# Designing a minibinder against an antibiotic biosynthesis monooxygenase

A phenylalanine stands out at this site, sitting on a helix beside a proline and a methionine in a greasy patch that extends toward a strand. The target is an antibiotic biosynthesis monooxygenase from Gammaproteobacteria, possibly just one domain of it, and the binder had 64 residues. Every structure and every verdict on binding here was computed, not measured.

Target sequence: MHVTEIVLFRTKPDCADEGLELARKVPQEAAKFGRMREHRTYRSTEDPCLLCHHIVWESMADFEKANAHFSDFPSGPRLMACMEPDMTMHHFELMSQGQGQQAEAVQKA

Starting binder: MMTKEELKREIRRLVEENKDKPEFKVTPEQMEKIERFIESAPIEDLREAYEWAKVGVLYYLFLA

Predicted starting complex, target first:
């Protein structure tokens, strides 16, 4: 069962640019230690210091394997030095999915 | 302002509360690092560790 990881965290204001750069690298480094299907990094539209990792692992065991190596991610410790201590992390299984409604396309008839 | 000994006590309590949670579970090797950190870290590092431990995150305690 694929597992979706959602991490919310804040960079310190005086290193927000460095923190974002490091945040983009961490999932790439984590993927070396566990089977990762995809990753995305988001920044809040309301608070430029609030970031989100959205990571899909092949299994919870893949997350656990990568997590055990966190200190071996070159960017992990450096990112934490840029962070406020207010991180949350949760793991989810997909229960349903669908497509959003797109703007109507004009059909050629 | 917490003393060094008060910080160590509170950090040990928070580690016990969080070390078995799936998101923050630690390996035995990481637990050894945590114990050494608590015993030997300067007070400024203990203050930072305390802030992280309050939100359940144990990574800071074994990155050194």
């Amino acid at each position: 069962m694929h597992v979706t990881e959602i991490v919310l965290f804040r960079t310190k204001p005086d290193c927000a640019d460095e923190g974002l750069e490091l945040a983009r690298k961490v999932p790439q480094e984590a993927a070396k230690f566990g089977r990762m299907r995809e990753h995305r990094t988001y920044r809040s539209t309301e608070d430029p210091c609030l970031l989100c990792h959205h990571i899909v692992w092949e299994s919870m065991a893949d997350f656990e394997k990568a997590n055990a190596h966190f200190s071996d991610f070159p960017s992990g410790p450096r990112l934490m030095a840029c962070m406020e201590p207010d991180m949350t992390m949760h793991h989810f299984e997909l229960m349903s999915q669908g497509q959003g409604q797109q703007a109507e396309a004009v059909q050629k008839a | 302002m917490m003393t060094k000994e008060e910080l160590k006590r509170e950090i040990r309590r928070l580690v016990e509360e969080n070390k078995d949670k799936p998101e923050f579970k630690v390996t035995p090797e990481q637990m050894e690092k945590i114990e050494r950190f608590i015993e030997s870290a300067p007070i400024e590092d203990l203050r930072e560790a305390y802030e992280w431990a309050k939100v359940g995150v144990l990574y800071y305690l074994f990155l050194a």

Each round made substitutions in the incumbent, the best binder so far, and was judged against it. Substitutions always name binder residues.

## The helical patch and the strand

Round 1 made Y59→R + L63→I. Y59, on the binder's fourth helix, hydrogen-bonded to target N67 and packed against N67, F70, M80 and M87; L63, in the tail, lay on target F70, S71 and P77. The pair outperformed the start in silico and became the incumbent. R59 kept the hydrogen bond and the packing on F70 and M80, I63 traded S71 for M80, and binder F24 eased off target M87. Arginine's greasy stem and polar tip may suit this border, and isoleucine the patch, but the credit cannot be divided.

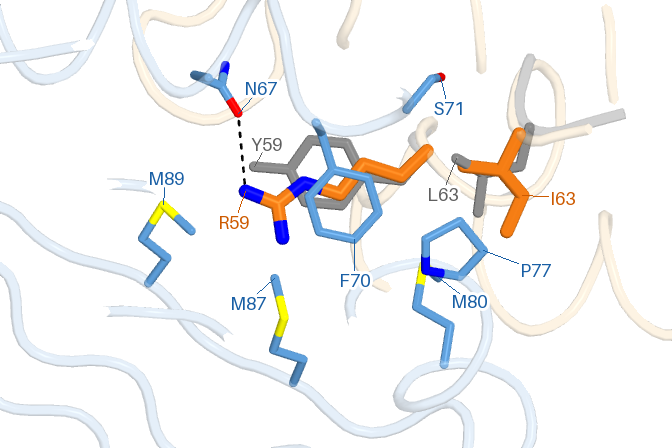
Y59→R + L63→I near target N67, F70, P77 and M80, with old side chains gray, new ones orange and target residues blue. Here and below, any dashes link polar atoms that lie close in one sampled model; the description keeps to bonds found in a majority of the models.

Round 2 tried E23→D + R59→E, changing a loop residue resting on target M89 and the arginine bonded to N67. The calculation strongly disfavored it. D23 hydrogen-bonded to target H91 and binder F24 packed on M87 and M89, but E59 lost the bond to N67. That loss, or the reversed charge, may have outweighed the gains.

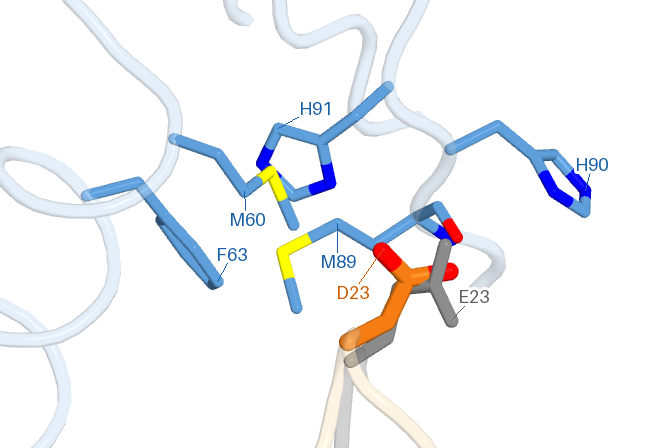
E23→D near target M89, H90 and H91.

## The proline loop

In round 3, E51→G + V55→I altered the binder's third helix, where E51 packed on target P85 and V55 grazed P85 and M87. It underperformed badly in silico. I55 settled against target D86 and M87, while G51 hardly reached P85. Glycine probably cost both packing and helix stability.

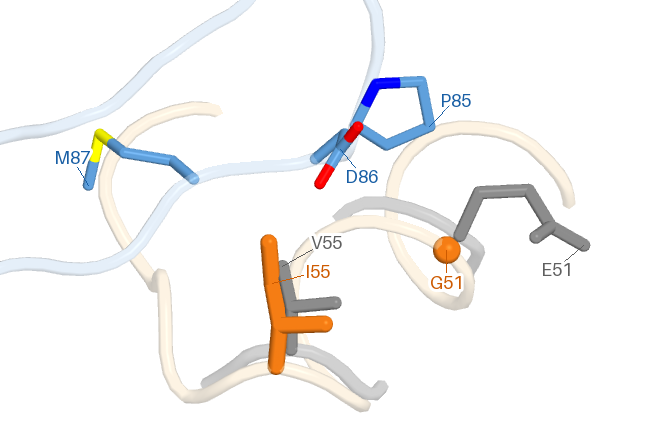
E51→G + V55→I beside target P85, D86 and M87.

E48→Y + F62→M, in round 4, replaced residues that only brushed target K12 and S71, respectively. The result was heavily disfavored by the calculation. Yet Y48 hydrogen-bonded to the backbone of target M80 and M83 and packed on P85, binder W52 gained M87, and M62 still skimmed S71. These contacts do not explain the drop.

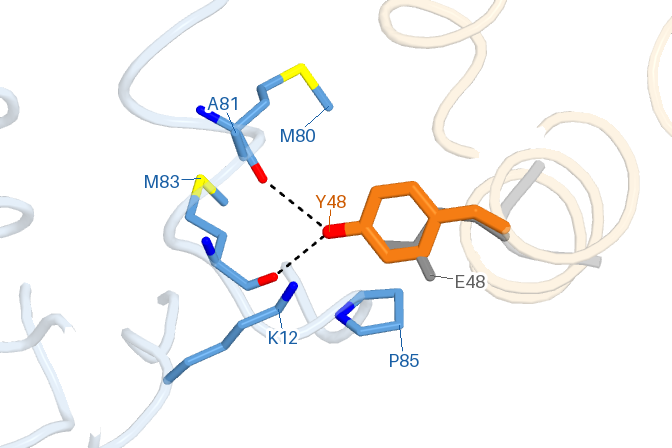
E48→Y among target K12, M80, M83 and P85.

## Around the methionines

Round 5 combined V57→I + R59→K. V57, in a binder loop, sat on target M87, while R59 bonded to N67 and lay on F70 and M80. In silico, the variant underperformed by a wide margin. Both replacements kept the same partners, so the cause may be finer: extra bulk at 57, or lysine's smaller polar tip.

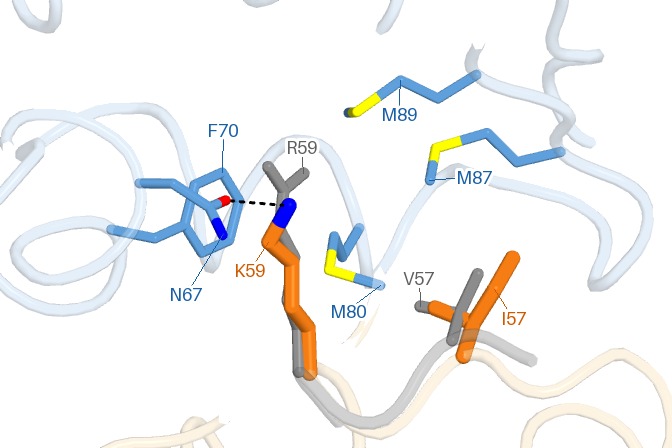
V57→I + R59→K near target N67, F70, M80 and M87.

Round 6 introduced E23→L + V57→L at the residues covering target M89 and M87. The calculation disfavored this sharply. It could not place the binder reliably, leaving no new contacts to interpret, although leucine is ordinarily a good neighbor for methionine.

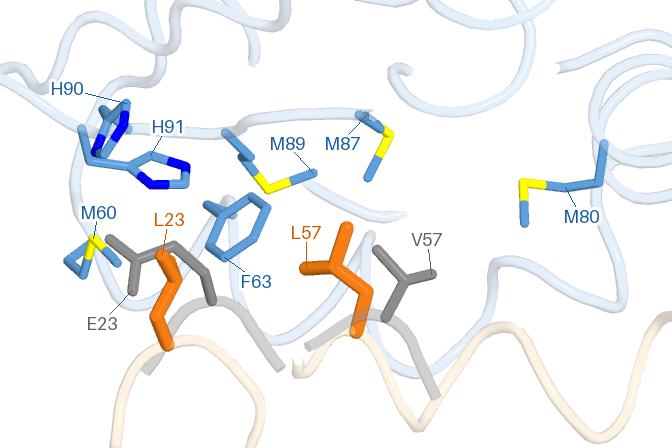
E23→L + V57→L with target M87, M89 and H91.

For round 7, Y60→V + I63→A shrank a tyrosine that grazed target M80 and the isoleucine spanning F70, P77 and M80. This greatly underperformed the incumbent in silico. The binding arrangement became uncertain, perhaps because the smaller side chains covered too little of the patch.

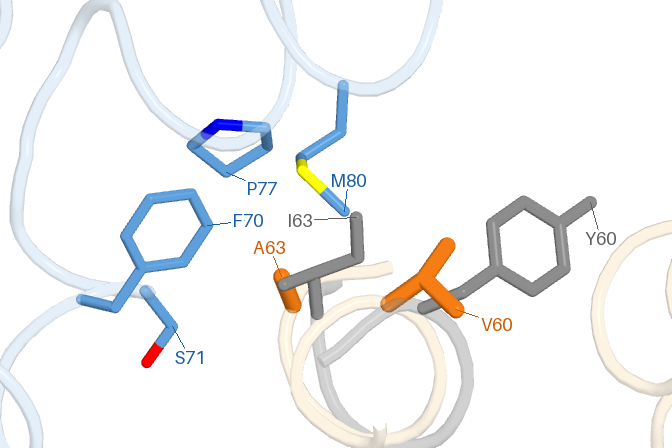
Y60→V + I63→A by target F70, P77 and M80.

Round 8, V57→F + R59→Y, put rings in place of the valine on target M87 and the arginine at N67. It was strongly disfavored by the calculation. F57 reached M80 as well as M87, and Y59 lay across F70, S71, P77 and M80 without bonding to N67. Binder I63 lost F70, while E23 gained target F63. Since the starting tyrosine had made the N67 bond, F57 may have pushed this one aside.

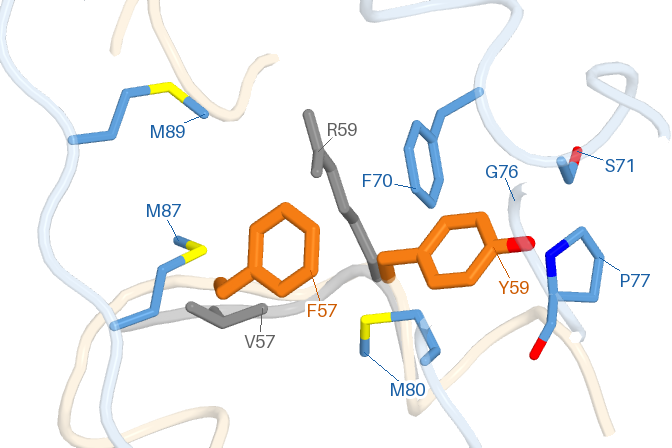
V57→F + R59→Y near target F70, P77, M80 and M87.

## The face of the target's helices

Round 9 applied F62→R + I63→F, where F62 had skimmed target S71 and I63 had covered F70, P77 and M80. The design underperformed severely in silico. No dependable complex emerged; a ring at 63 may be too large, or F62 may support the binder's fold.

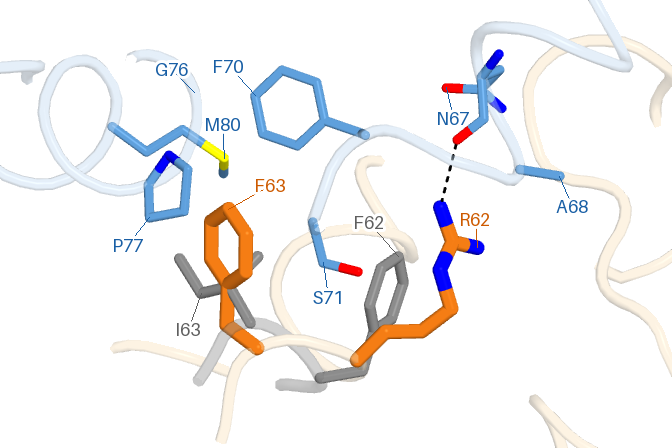
F62→R + I63→F beside target F70, S71 and P77.

In round 10, Q30→A + R59→I removed the second-helix glutamine that hydrogen-bonded to the backbone of target A68, along with the arginine bonded to N67. The calculation disfavored the pair heavily. Its placement was unresolved, plausibly because neither new side chain can hydrogen-bond.

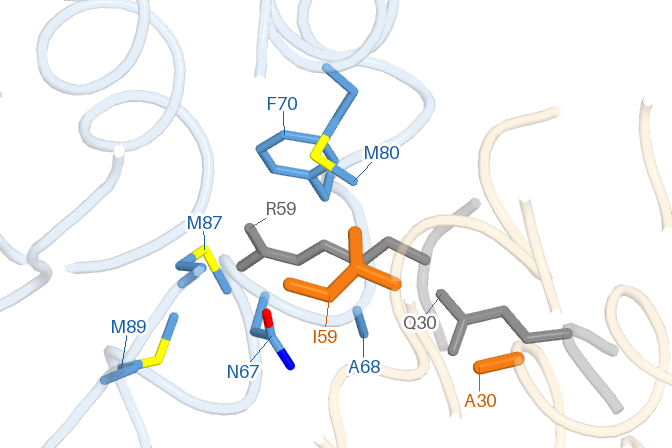
Q30→A + R59→I near target N67, A68 and F70.

Q30→F + R59→E changed those same partners of target A68 and N67 in round 11. It too underperformed greatly in silico. The model gave no trustworthy arrangement, but phenylalanine cannot replace glutamine's bond, and glutamate at 59 had already missed N67.

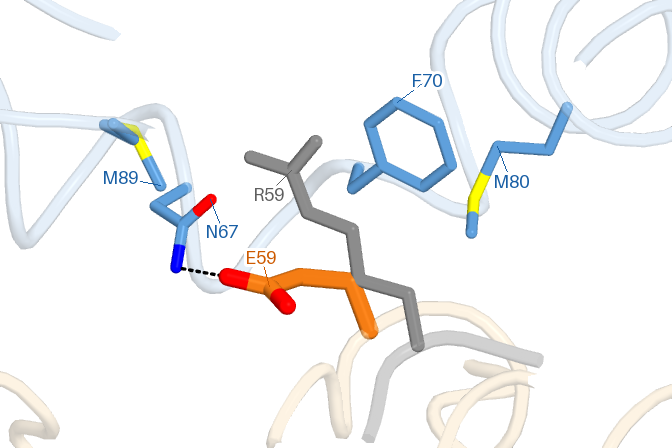
R59→E near target N67, F70 and M80.

## Between the helices and the proline loop

Round 12 paired W52→M + R59→L. W52, on the binder's third helix, spread over target M80, M83, E84 and P85, and R59 held N67. The variant was sharply disfavored by the calculation. Its position on the target was unclear; losing both a broad ring and a polar tip is a plausible cause.

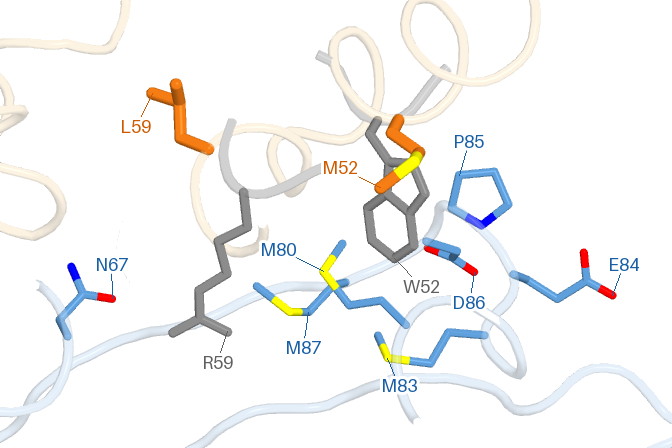
W52→M + R59→L, laid onto the earlier design's pose, near target N67, M80, M83 and P85.

Round 13 shortened the glutamate on target P85 and the isoleucine on F70, P77 and M80, through E51→D + I63→V. It underperformed in silico, though less drastically. D51 still packed on P85, and V63 kept F70 and P77 but fell short of M80. The lost reach may matter, as may aspartate's poorer fit in helices.

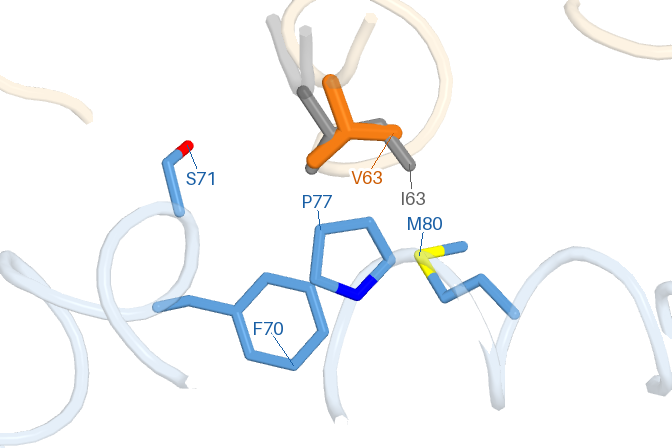
I63→V beside target F70, P77 and M80.

## The binder's loops and the rim

K25→R + V57→F, in round 14, changed a loop lysine salt-bridged to target E64 and the valine on M87. The calculation strongly disfavored the combination. R25 preserved the bridge, F57 spread onto M80, and binder Y60 gained M80 as R59 lost it. With the bridge intact, crowding by F57 seems the likelier cause, though it was never tested alone.

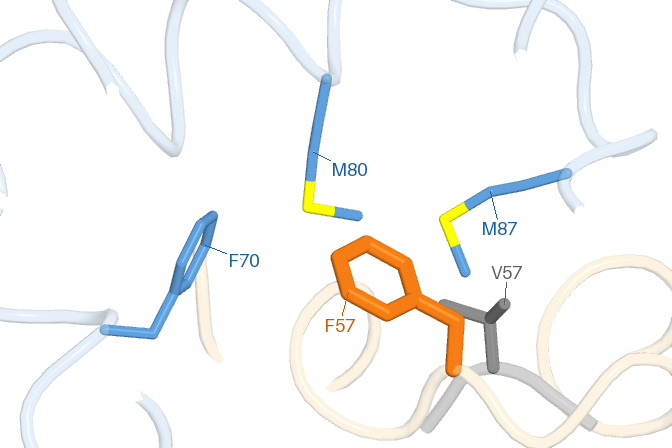
V57→F near target F70, M80 and M87.

Round 15 made F24→M + E48→D at residues lightly touching target M87 and K12, respectively. It roughly matched the incumbent in silico and was not carried forward. M24 still grazed M87 and D48 had no lasting contact, suggesting that these side chains contributed little at the interface.

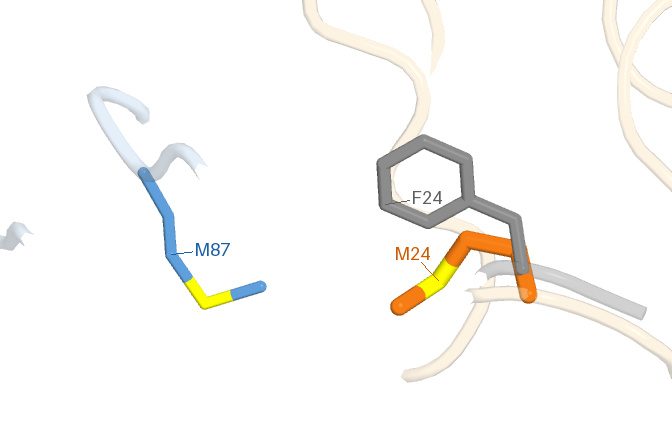
F24→M beside target M87.

In round 16, E48→K + R59→H replaced the glutamate brushing target K12 and the arginine on N67, F70 and M80. The design underperformed by a large margin in silico. It could not be positioned with confidence. Histidine may lack the reach for N67, and K48 may have been repelled by K12.

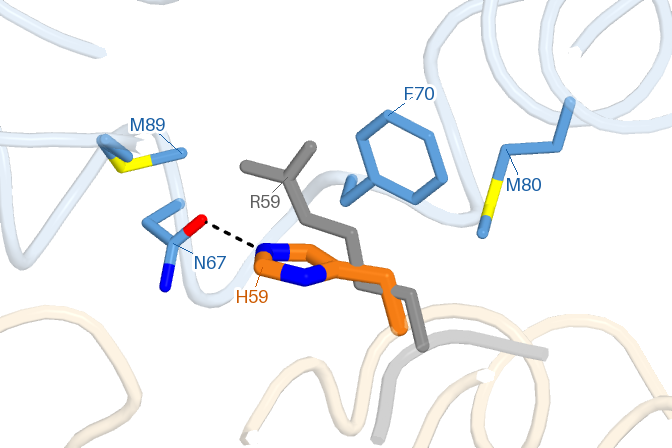
R59→H near target N67, F70 and M80.

Round 17 tried P22→Q + V55→L. P22, in a binder loop, grazed target M60 and F63, as V55 did P85 and M87. The calculation favored this pair, making it the incumbent. Q22 packed on M60, L55 on P85 and D86, and binder E23 gained target H91, although R59 let go of M80. Longer side chains probably closed gaps at the rim, but neither was tested separately.

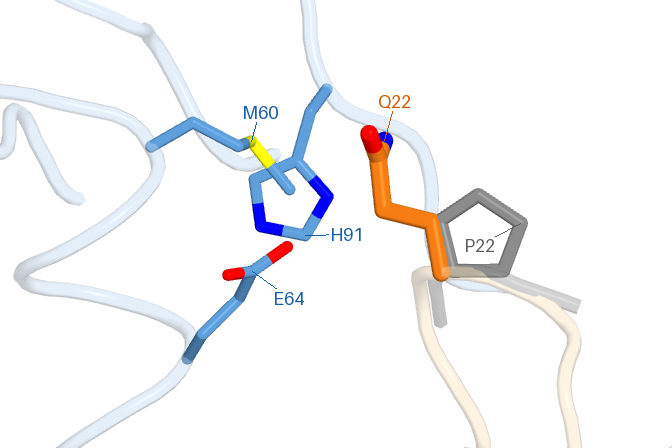
P22→Q near target M60, E64 and H91.

Round 18, Q30→V + R59→F, replaced the glutamine bonded to target A68 and the arginine that bonded to N67 and rested on F70. It was heavily disfavored by the calculation. No credible arrangement was found, consistent with the loss of both hydrogen-bonding side chains.

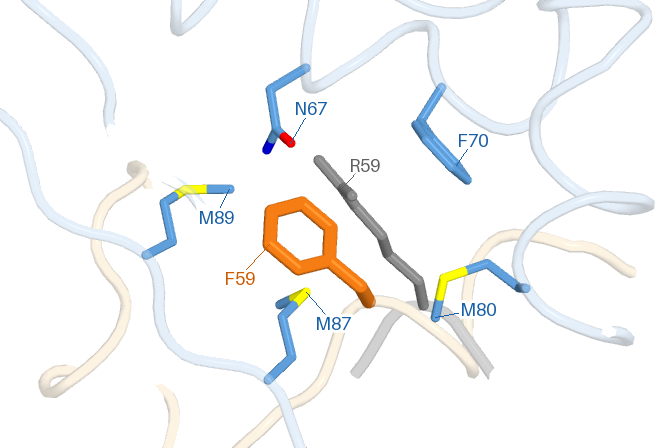
Q30→V + R59→F with target N67, F70 and M80.

## The assembled interface

The best design was that of round 17, carrying P22→Q + V55→L + Y59→R + L63→I. It far outperformed the start in silico, with a confidently predicted interface.

Final binder: MMTKEELKREIRRLVEENKDKQEFKVTPEQMEKIERFIESAPIEDLREAYEWAKLGVLRYLFIA

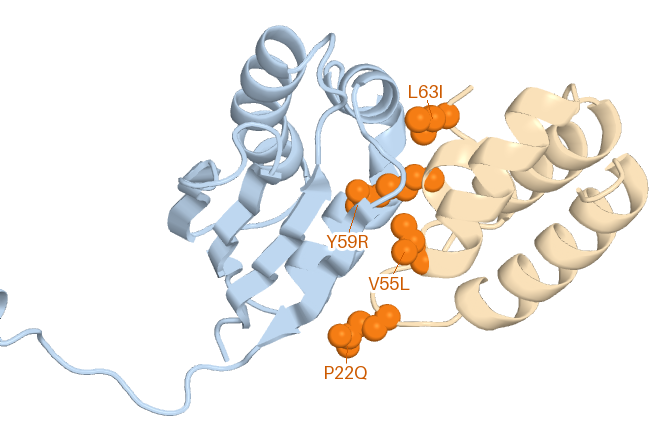
The whole final complex, with the target pale blue, the binder pale orange and side chains differing from the start as orange spheres.

The predictions favor a hydrophobic core: binder I63 on target F70, P77 and M80, the broad ring of W52 over M80, M83, E84 and P85, and a compact V57 on M87. Polar contacts border it, with binder R59 bonded to target N67, Q30 to the A68 backbone and E23 to H91, and K25 salt-bridged to E64. At the rim, they favor side chains long enough to reach: binder Q22 on target M60, and E51 and L55 on P85.

They argue against enlarging V57, shrinking I63 or making it aromatic, putting glycine at 51, and replacing Q30, W52 or R59, even with lysine in the last case. Substitutions always came in pairs, so these position-by-position preferences are inferences. Added contacts alone did not reliably improve predicted binding, and the calculation favored filling the rim while leaving the core and its hydrogen bonds in place.